# Mutating a nanobody against cytochrome c oxidase assembly factor 6 homolog

The surface covered by this nanobody (VHH) spans two helical stretches and the N-terminal tail of its target, mammalian cytochrome c oxidase assembly factor 6 homolog. All structures and binding outcomes here are computed, not measured.

Target sequence: MAAPSMKERQACWGARDLYWRCLDDNAEDAARCQKLRSSFEASCPQQWIKYFDKRRDYLKFKEKFEAGGFQSSQSTENS

Starting nanobody: QVQLQQSGGGLVQAGGSLRLSCAASGRTDGIIAIGWFRQAPGKEREFVGGINLSEDTITYADSVRGRFTISRDDAKATVYLQMNSLKPEDTAVYYCATSNEFGDIRRPSTYSIWGQGTQVTVSS

This is the structural model for those sequences.
């Protein structure tokens, strides 16, 4: 198998962005975004899905830390 | 199941240029990142630059920023390191490596598959 083509990557990113936007609009309630989750999973390589899920968790934690003054206790992300 | 084949090294005078290639084959559709590292004799392997394919982002070490450029050819599953304005200090064995995991792109431990290495020698 080759690396995902530009077309395949763009489809994956598009599906990711729709799913992430749905989560943004629905207070992170994944149950309300199930159809978009399925499209995301169908459009991306499995390792990329895992990567993007961890990336989103990091970004949401960072957003709360910066906006709400949360103390960071999570050490699994980059510096 | 991923194999990396490197090419393009050699001997060049200071101020010269070289382009290194890192061709990936096998199960490449899950690759998150491809990094370039180098190791001079008696030194630890150091990060040179890398590309996160899933984010379409490129990062360089400070020592090479502005002189080295990473590019890719997705159809060939190949990443290139264009090295310009080479200095004797750039003399090293250069390695490409791939990661299928979330992690710090600058750390060698993030990468599980490594190319065979190619010698770059910059004479004064």
């Amino acid at each position: 198998m080759a690396a995902p083509s530009m077309k395949e990557r763009q489809a994956c990113w598009g599906a990711r962005d729709l799913y992430w936007r749905c989560l943004d609009d629905n207070a992170e309630d994944a149950a309300r975004c199930q159809k978009l989750r399925s499209s995301f999973e169908a459009s991306c390589p499995q390792q990329w899905i895992k990567y993007f899920d961890k990336r989103r968790d990091y970004l949401k934690f960072k957003e709360k830390f910066e906006a709400g003054g949360f103390q960071s206790s999570q050490s699994t992300e980059n510096s | 199941q991923v194999q990396l084949q490197q090419s393009g090294g050699g001997l060049v005078q200071a101020g010269g240029s070289l382009r290194l290639s890192c061709a990936a084959s096998g199960r490449t559709d899950g690759i998150i990142a491809i990094g370039w590292f180098r190791q001079a004799p008696g030194k630890e392997r150091e990060f040179v630059g890398g590309i996160n394919l899933s984010e379409d982002t490129i990062t360089y070490a400070d020592s090479v920023r502005g002189r080295f450029t990473i590019s890719r050819d997705d159809a060939k599953a190949t990443v290139y390191l264009q090295m310009n304005s080479l200095k004797p200090e750039d003399t090293a064995v250069y390695y490409c490596a791939t990661s299928n995991e979330f992690g710090d792109i600058r750390r060698p431990s993030t990468y599980s598959i490594w190319g065979q290495g190619t010698q770059v020698t910059v004479s004064s």

On the target, one helical stretch presents M6, R9 and W13, and the other Q47, W48, Y51, F52, K54, R55 and Y58. Residues M1 to S5 and P45 lie in loops. Numbering is sequential along each chain, rather than by an antibody scheme.

Each design mutates the incumbent, the best nanobody so far, and is compared with it. The first incumbent is the starting sequence, which has no reliably predicted binding position.

## Design 1: F102S

F102S in CDR3 ranks worse. An aromatic ring gives way to a small polar group, but neither version docks reliably, so no particular contact can be blamed.

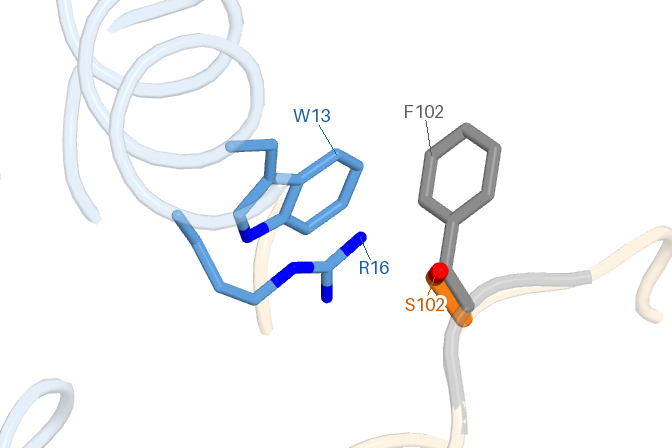
F102S near target W13 and R16, with the old binder overlaid on the new pose (old side chain gray, new orange, target blue). Here and below, any dashes link polar atoms that lie close in one sampled model; the text counts only contacts that most of the models share.

## Design 2: G30L, L53R

With G30L in CDR1 and L53R in CDR2, predicted affinity is lower. The pair adds bulk to one loop and positive charge to another. Placement remains uncertain, and the starting sequence stays.

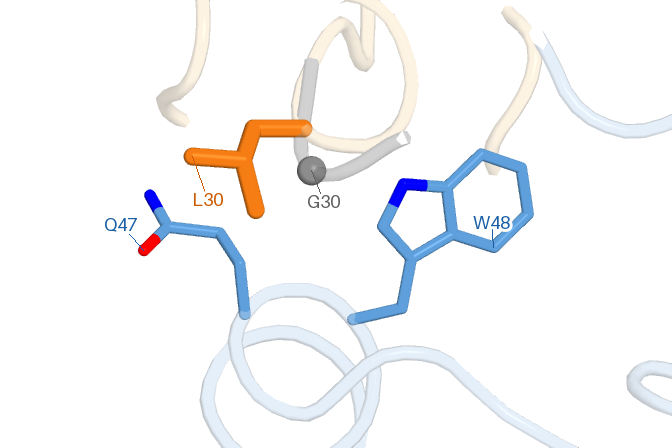
G30L with target Q47 and W48.

## Design 3: G26Y, G30L

G26Y and G30L, both in CDR1, underperform in silico. Replacing two glycines may restrict the loop's shape, although there is no dependable complex in which to check this.

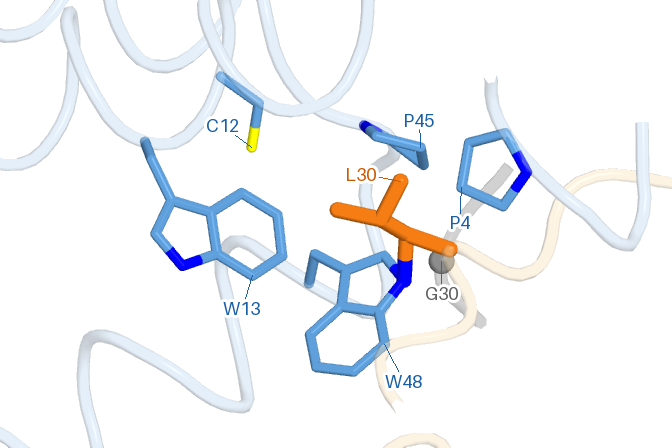
G30L with target P4, C12, W13, P45 and W48, the old binder overlaid on the new pose.

## Design 4: G26S

G26S leaves predicted binding essentially unchanged. This small addition to CDR1 does not settle the nanobody on the target and is not retained.

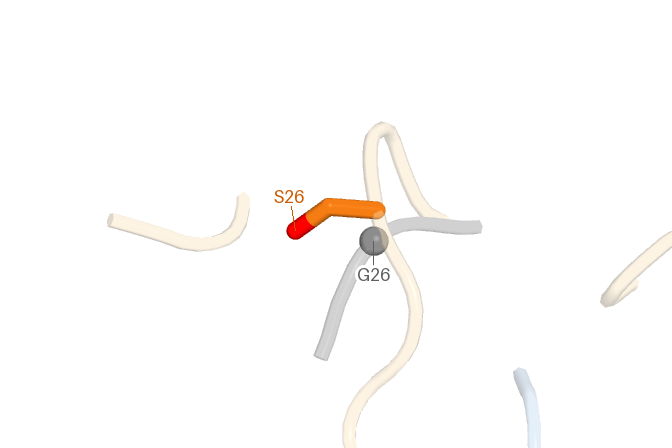
G26S, with no target residue close enough to draw.

## Design 5: G30F, S54Y

The calculation disfavors G30F in CDR1 combined with S54Y in CDR2. Two new aromatic rings offer more nonpolar surface, yet no definite interface emerges.

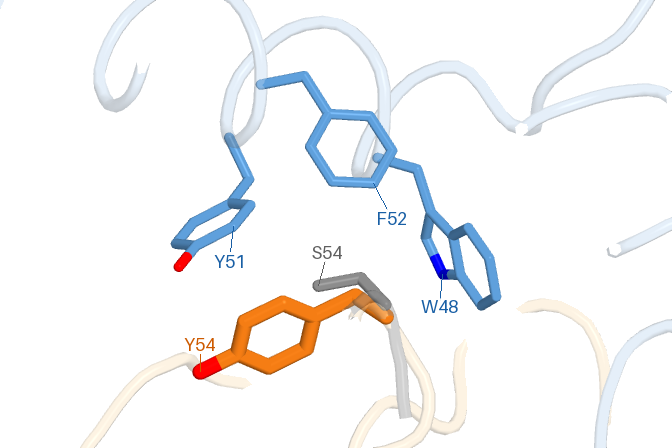
S54Y with target W48, Y51 and F52.

## Design 6: D56L, F102Y

D56L in CDR2 and F102Y in CDR3 improve predicted binding, and this design becomes the incumbent. The nanobody now has a well-defined position. Its L56 rests against target M6, R9 and W13, while its Y102 lies against target Y51, K54 and R55.

Leucine plausibly suits the methionine, the indole ring and the arginine's hydrocarbon stem better than a charged aspartate does. Tyrosine keeps a ring while adding a hydroxyl beside basic residues. The two contributions cannot be separated here.

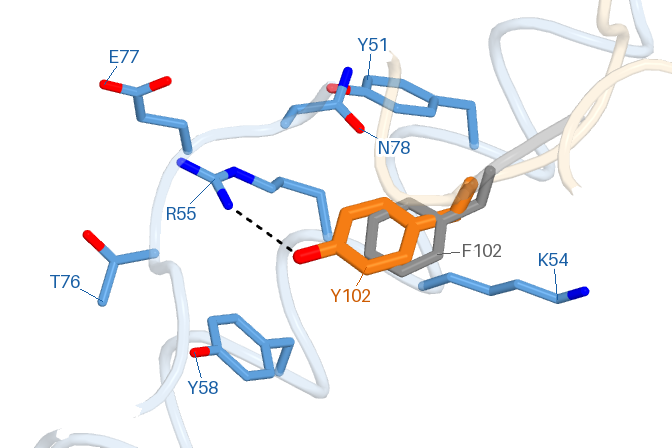
F102Y with target residues including Y51, K54, R55 and Y58.

## Design 7: D29S, E55D

Predicted affinity is far lower with D29S in CDR1 and E55D in CDR2. In the incumbent, D29 contacts target M1 and P4, and E55 both leans on and hydrogen-bonds to target Y51. The mutant has no reliable placement. Aspartate keeps glutamate's charge with less reach, which may matter, but D29S could equally be responsible.

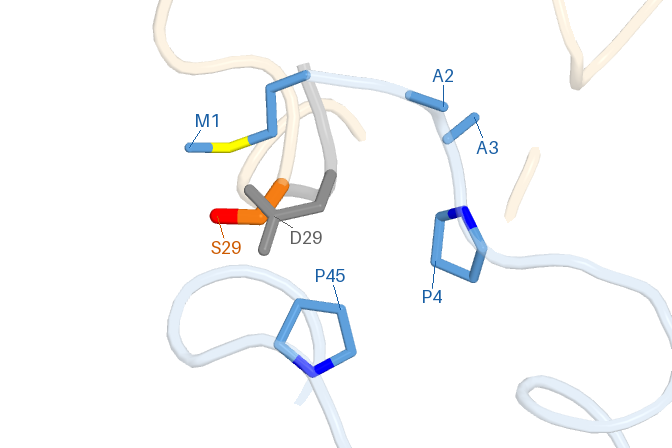
D29S overlaid on the earlier pose, with target M1, A2, A3, P4 and P45.

## Design 8: R27V, T59D

R27V in CDR1 together with T59D in CDR2 ranks worse. The original residues only graze the target, R27 at M1 and T59 at E77, yet the docking becomes uncertain. An aspartate near target E77 might be repelled, but such marginal contacts explain little.

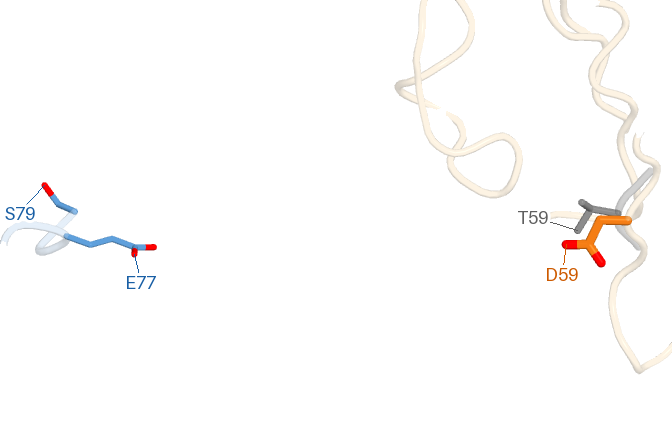
T59D with target E77 and S79.

## Design 9: S54A

S54A in CDR2 ranks far better and gives the new incumbent. The residue keeps its backbone hydrogen bond to target W13 and its contacts with target W48 and F52, and now also meets target Y51. Only a hydroxyl has been removed, suggesting that this aromatic cluster prefers a small nonpolar group.

CDR1 adjusts too. Nanobody T28 shifts its hydrogen bond from the backbone of target M1 to that of A2, and replaces nanobody D29 in lying against M1.

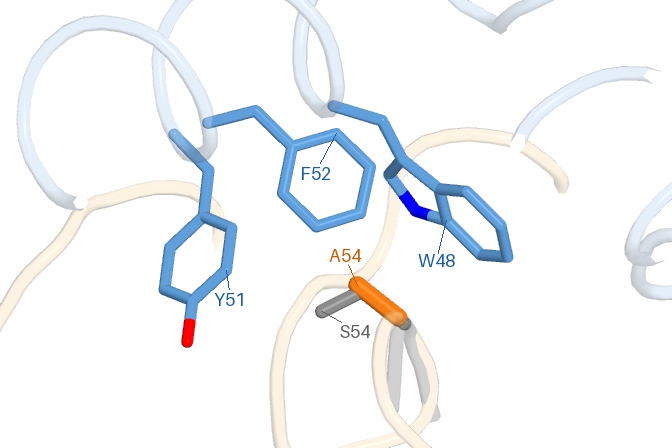
S54A with target W48, Y51 and F52.

## Design 10: G26N, E55R

G26N in CDR1 and E55R in CDR2 sharply reduce predicted binding. Nanobody G26 only brushes target M1, whereas E55 hydrogen-bonds to target Y51 and forms a salt bridge with target R55. Reversing its charge would set arginine against arginine, a likely reason the defined pose disappears, although G26N may contribute.

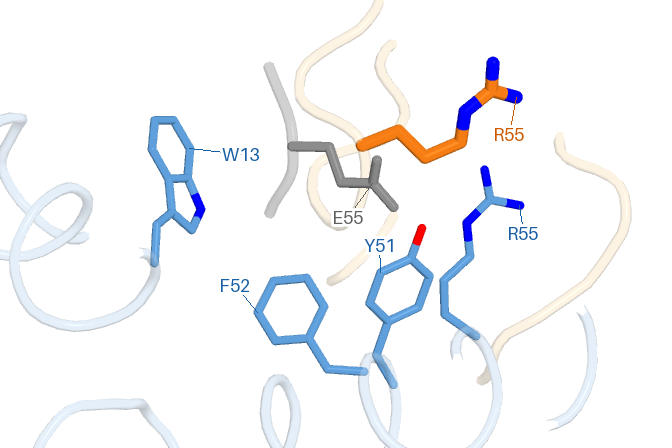
E55R overlaid on the earlier pose, with target W13, Y51, F52 and R55.

## Design 11: G30H, L56I

G30H in CDR1 plus L56I in CDR2 is strongly disfavored by the calculation. Nanobody G30 sits just within reach of target P45, Q47 and W48, where histidine may lack room. Isoleucine branches closer to the backbone than leucine and may fit target M6, R9 and W13 less well. The mutant cannot be placed reliably, so either explanation remains possible.

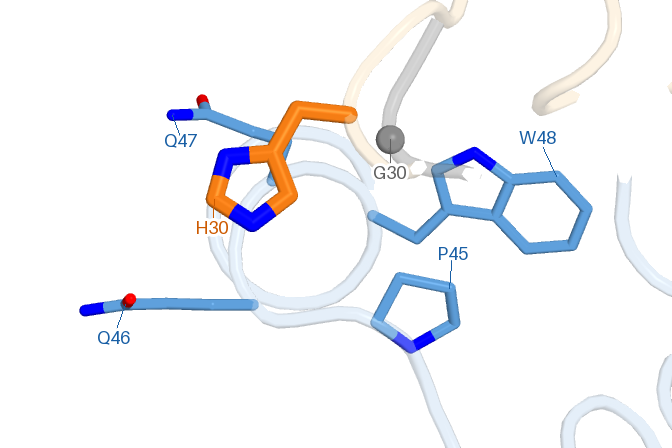
G30H overlaid on the earlier pose, with target P45, Q46, Q47 and W48.

## Design 12: S99T, E101G

S99T and E101G in CDR3 outperform the incumbent in silico and are carried forward. Neither original residue contacts the target consistently, and afterward only G101 grazes target Y51. Elsewhere, nanobody T28 regains its hydrogen bond to the backbone of target M1, and framework D74 gains contact with target P4. The benefit may be indirect, through a change in loop shape.

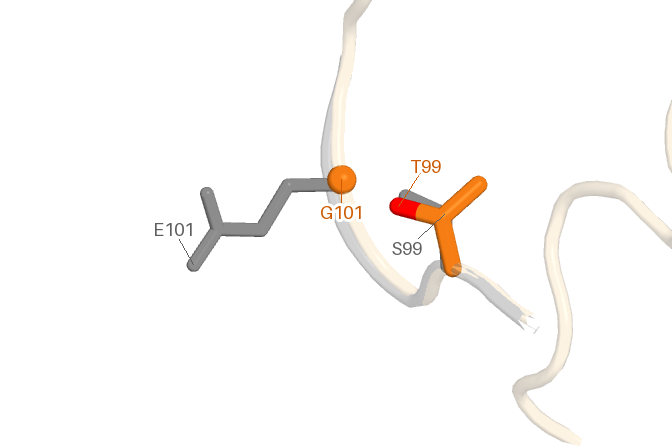
S99T and E101G, with no target residue close enough to draw.

## Design 13: L53F, A54P

With L53F and A54P in CDR2, the design ranks far worse. The incumbent's backbone hydrogen-bonds to target R9 at position 53 and to target W13 at position 54. A bulkier side chain next to a rigid proline may disturb this close approach, and the model no longer settles on a pose.

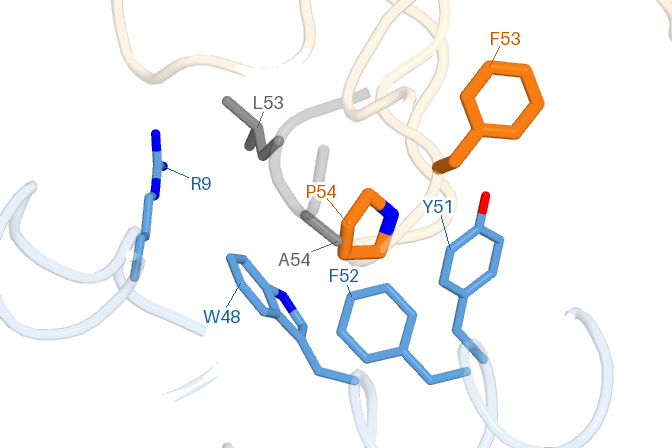
L53F and A54P with target R9, W48, Y51 and F52.

## Design 14: L53P, E55F

L53P and E55F, also in CDR2, give much lower predicted affinity and no dependable placement. Proline constrains the backbone that bonds to target R9. Phenylalanine could lie against target Y51 and F52, but it can make neither glutamate's hydrogen bond to Y51 nor its salt bridge to target R55.

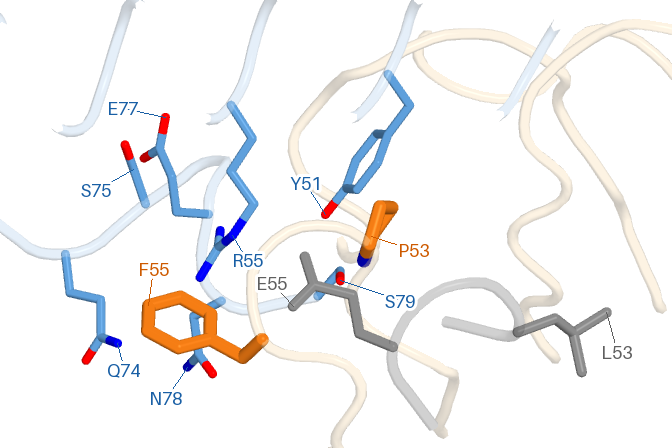
E55F and L53P overlaid on the earlier pose, with target residues including Y51 and R55.

## Design 15: T28H, L56I

T28H in CDR1 with L56I in CDR2 underperforms by a wide margin in silico. Threonine's hydrogen bonds to the backbone of target M1 and A2 give way to a simple contact between histidine and A2. Isoleucine retains target W13 but loses M6 and R9.

Nanobody L53 also loses its backbone bond to target R9, and framework D74 its backbone bond and packing with target A3. Both designs containing L56I fare badly, which suggests that shape matters here as well as hydrophobicity, though neither isolates that mutation.

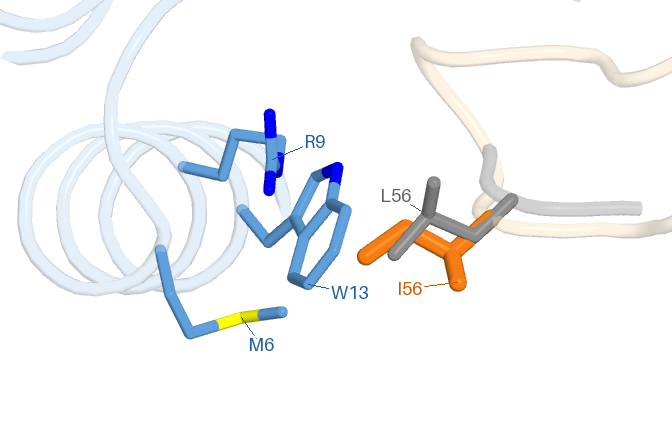
L56I with target M6, R9 and W13.

## Design 16: A33S, I34T

Predicted affinity is higher with A33S and I34T in CDR1, making this the incumbent. Both positions become more polar, but neither has a persistent target contact before or after. The contacts do not explain the gain; altered support for the binding loops is one possibility.

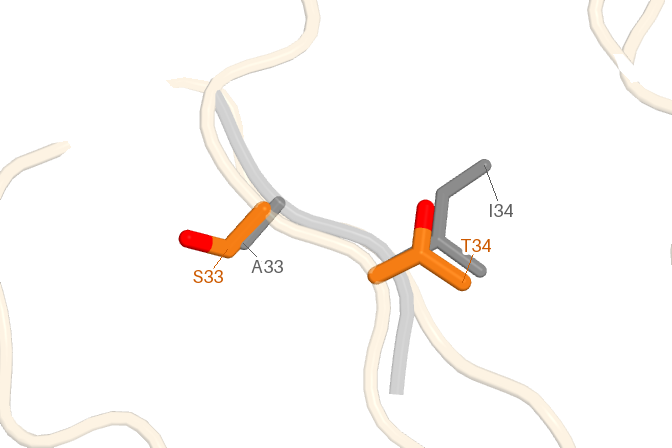
A33S and I34T, with no target residue close enough to draw.

## Design 17: L53K, L56F

Combining L53K and L56F in CDR2 greatly reduces predicted binding and leaves the docking unresolved. Lysine brings positive charge to a position whose backbone bonds to target R9. Phenylalanine may be too bulky for leucine's place against target M6, R9 and W13.

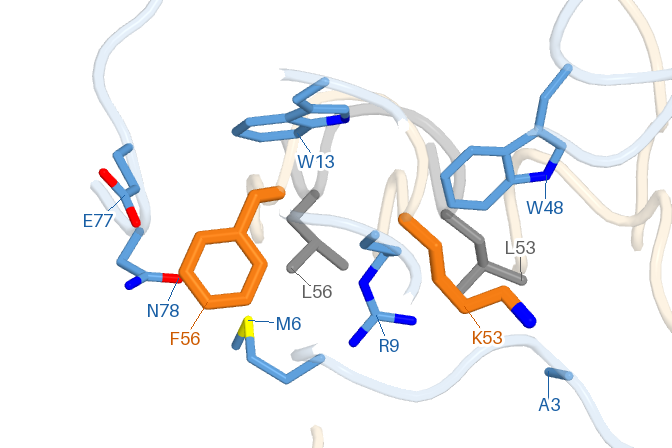
L53K and L56F with target residues including M6, R9, W13 and W48.

## Design 18: A54P, Y102F

A54P in CDR2 with Y102F in CDR3 ranks worse. Proline preserves alanine's backbone bond to target W13 and its contacts with target W48, Y51 and F52, hinting that L53F was the greater problem in design 13. Phenylalanine still meets target Y51 and K54 but loses both the packing and the hydrogen bond with target R55. The missing hydroxyl is the more visible cause, although proline may carry its own cost.

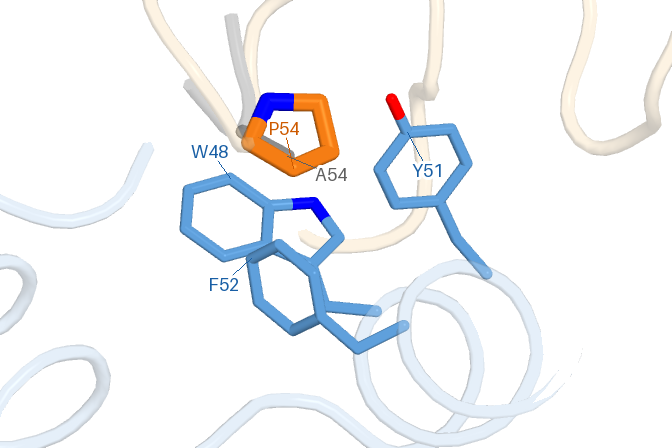
A54P with target W48, Y51 and F52.

## What the target asks of a binder

Design 16 is the best overall. It carries A33S, I34T, S54A, D56L, S99T, E101G and F102Y, ranks far better than the start, and has a confidently modelled interface.

Final nanobody: QVQLQQSGGGLVQAGGSLRLSCAASGRTDGIISTGWFRQAPGKEREFVGGINLAELTITYADSVRGRFTISRDDAKATVYLQMNSLKPEDTAVYYCATTNGYGDIRRPSTYSIWGQGTQVTVSS

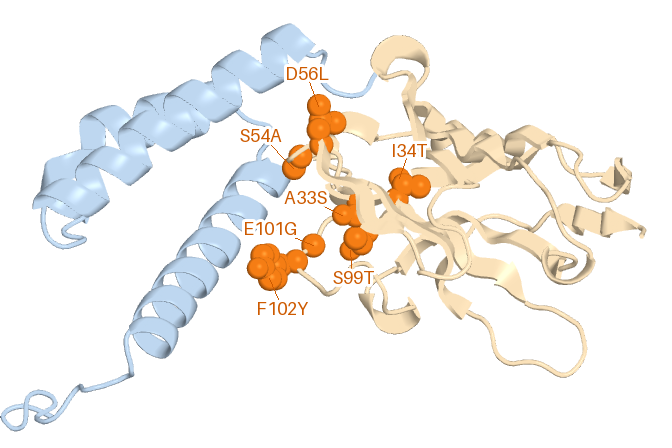
The final complex, with the target pale blue, the nanobody pale orange and mutated side chains as orange spheres.

The predictions favor an interface centered on CDR2. They call for a small nonpolar residue at 54 against target W48, Y51 and F52, glutamate at 55 to reach target Y51 and R55, and leucine at 56 against target M6, R9 and W13. The backbone at 53 and 54 bonds to target R9 and W13, and nanobody N52 adds a hydrogen bond to target Y51.

In CDR3, tyrosine is favored at 102, offering a ring and a hydroxyl to the target's Y51, K54 and R55 patch, while N100 meets target Q47. Nanobody I31 and I32 engage target W48. Nanobody T28, D29 and D74 hold the target's N-terminal tail, and D74 also pairs with target R9, perhaps offsetting the like charge of nearby framework R72.

The calculations argue against replacing nanobody G30 with a large residue, substituting L53, shortening E55 or removing its negative charge, and reshaping L56. These cautions all come from paired mutations, so they are less certain than the predicted preference for alanine over serine at 54.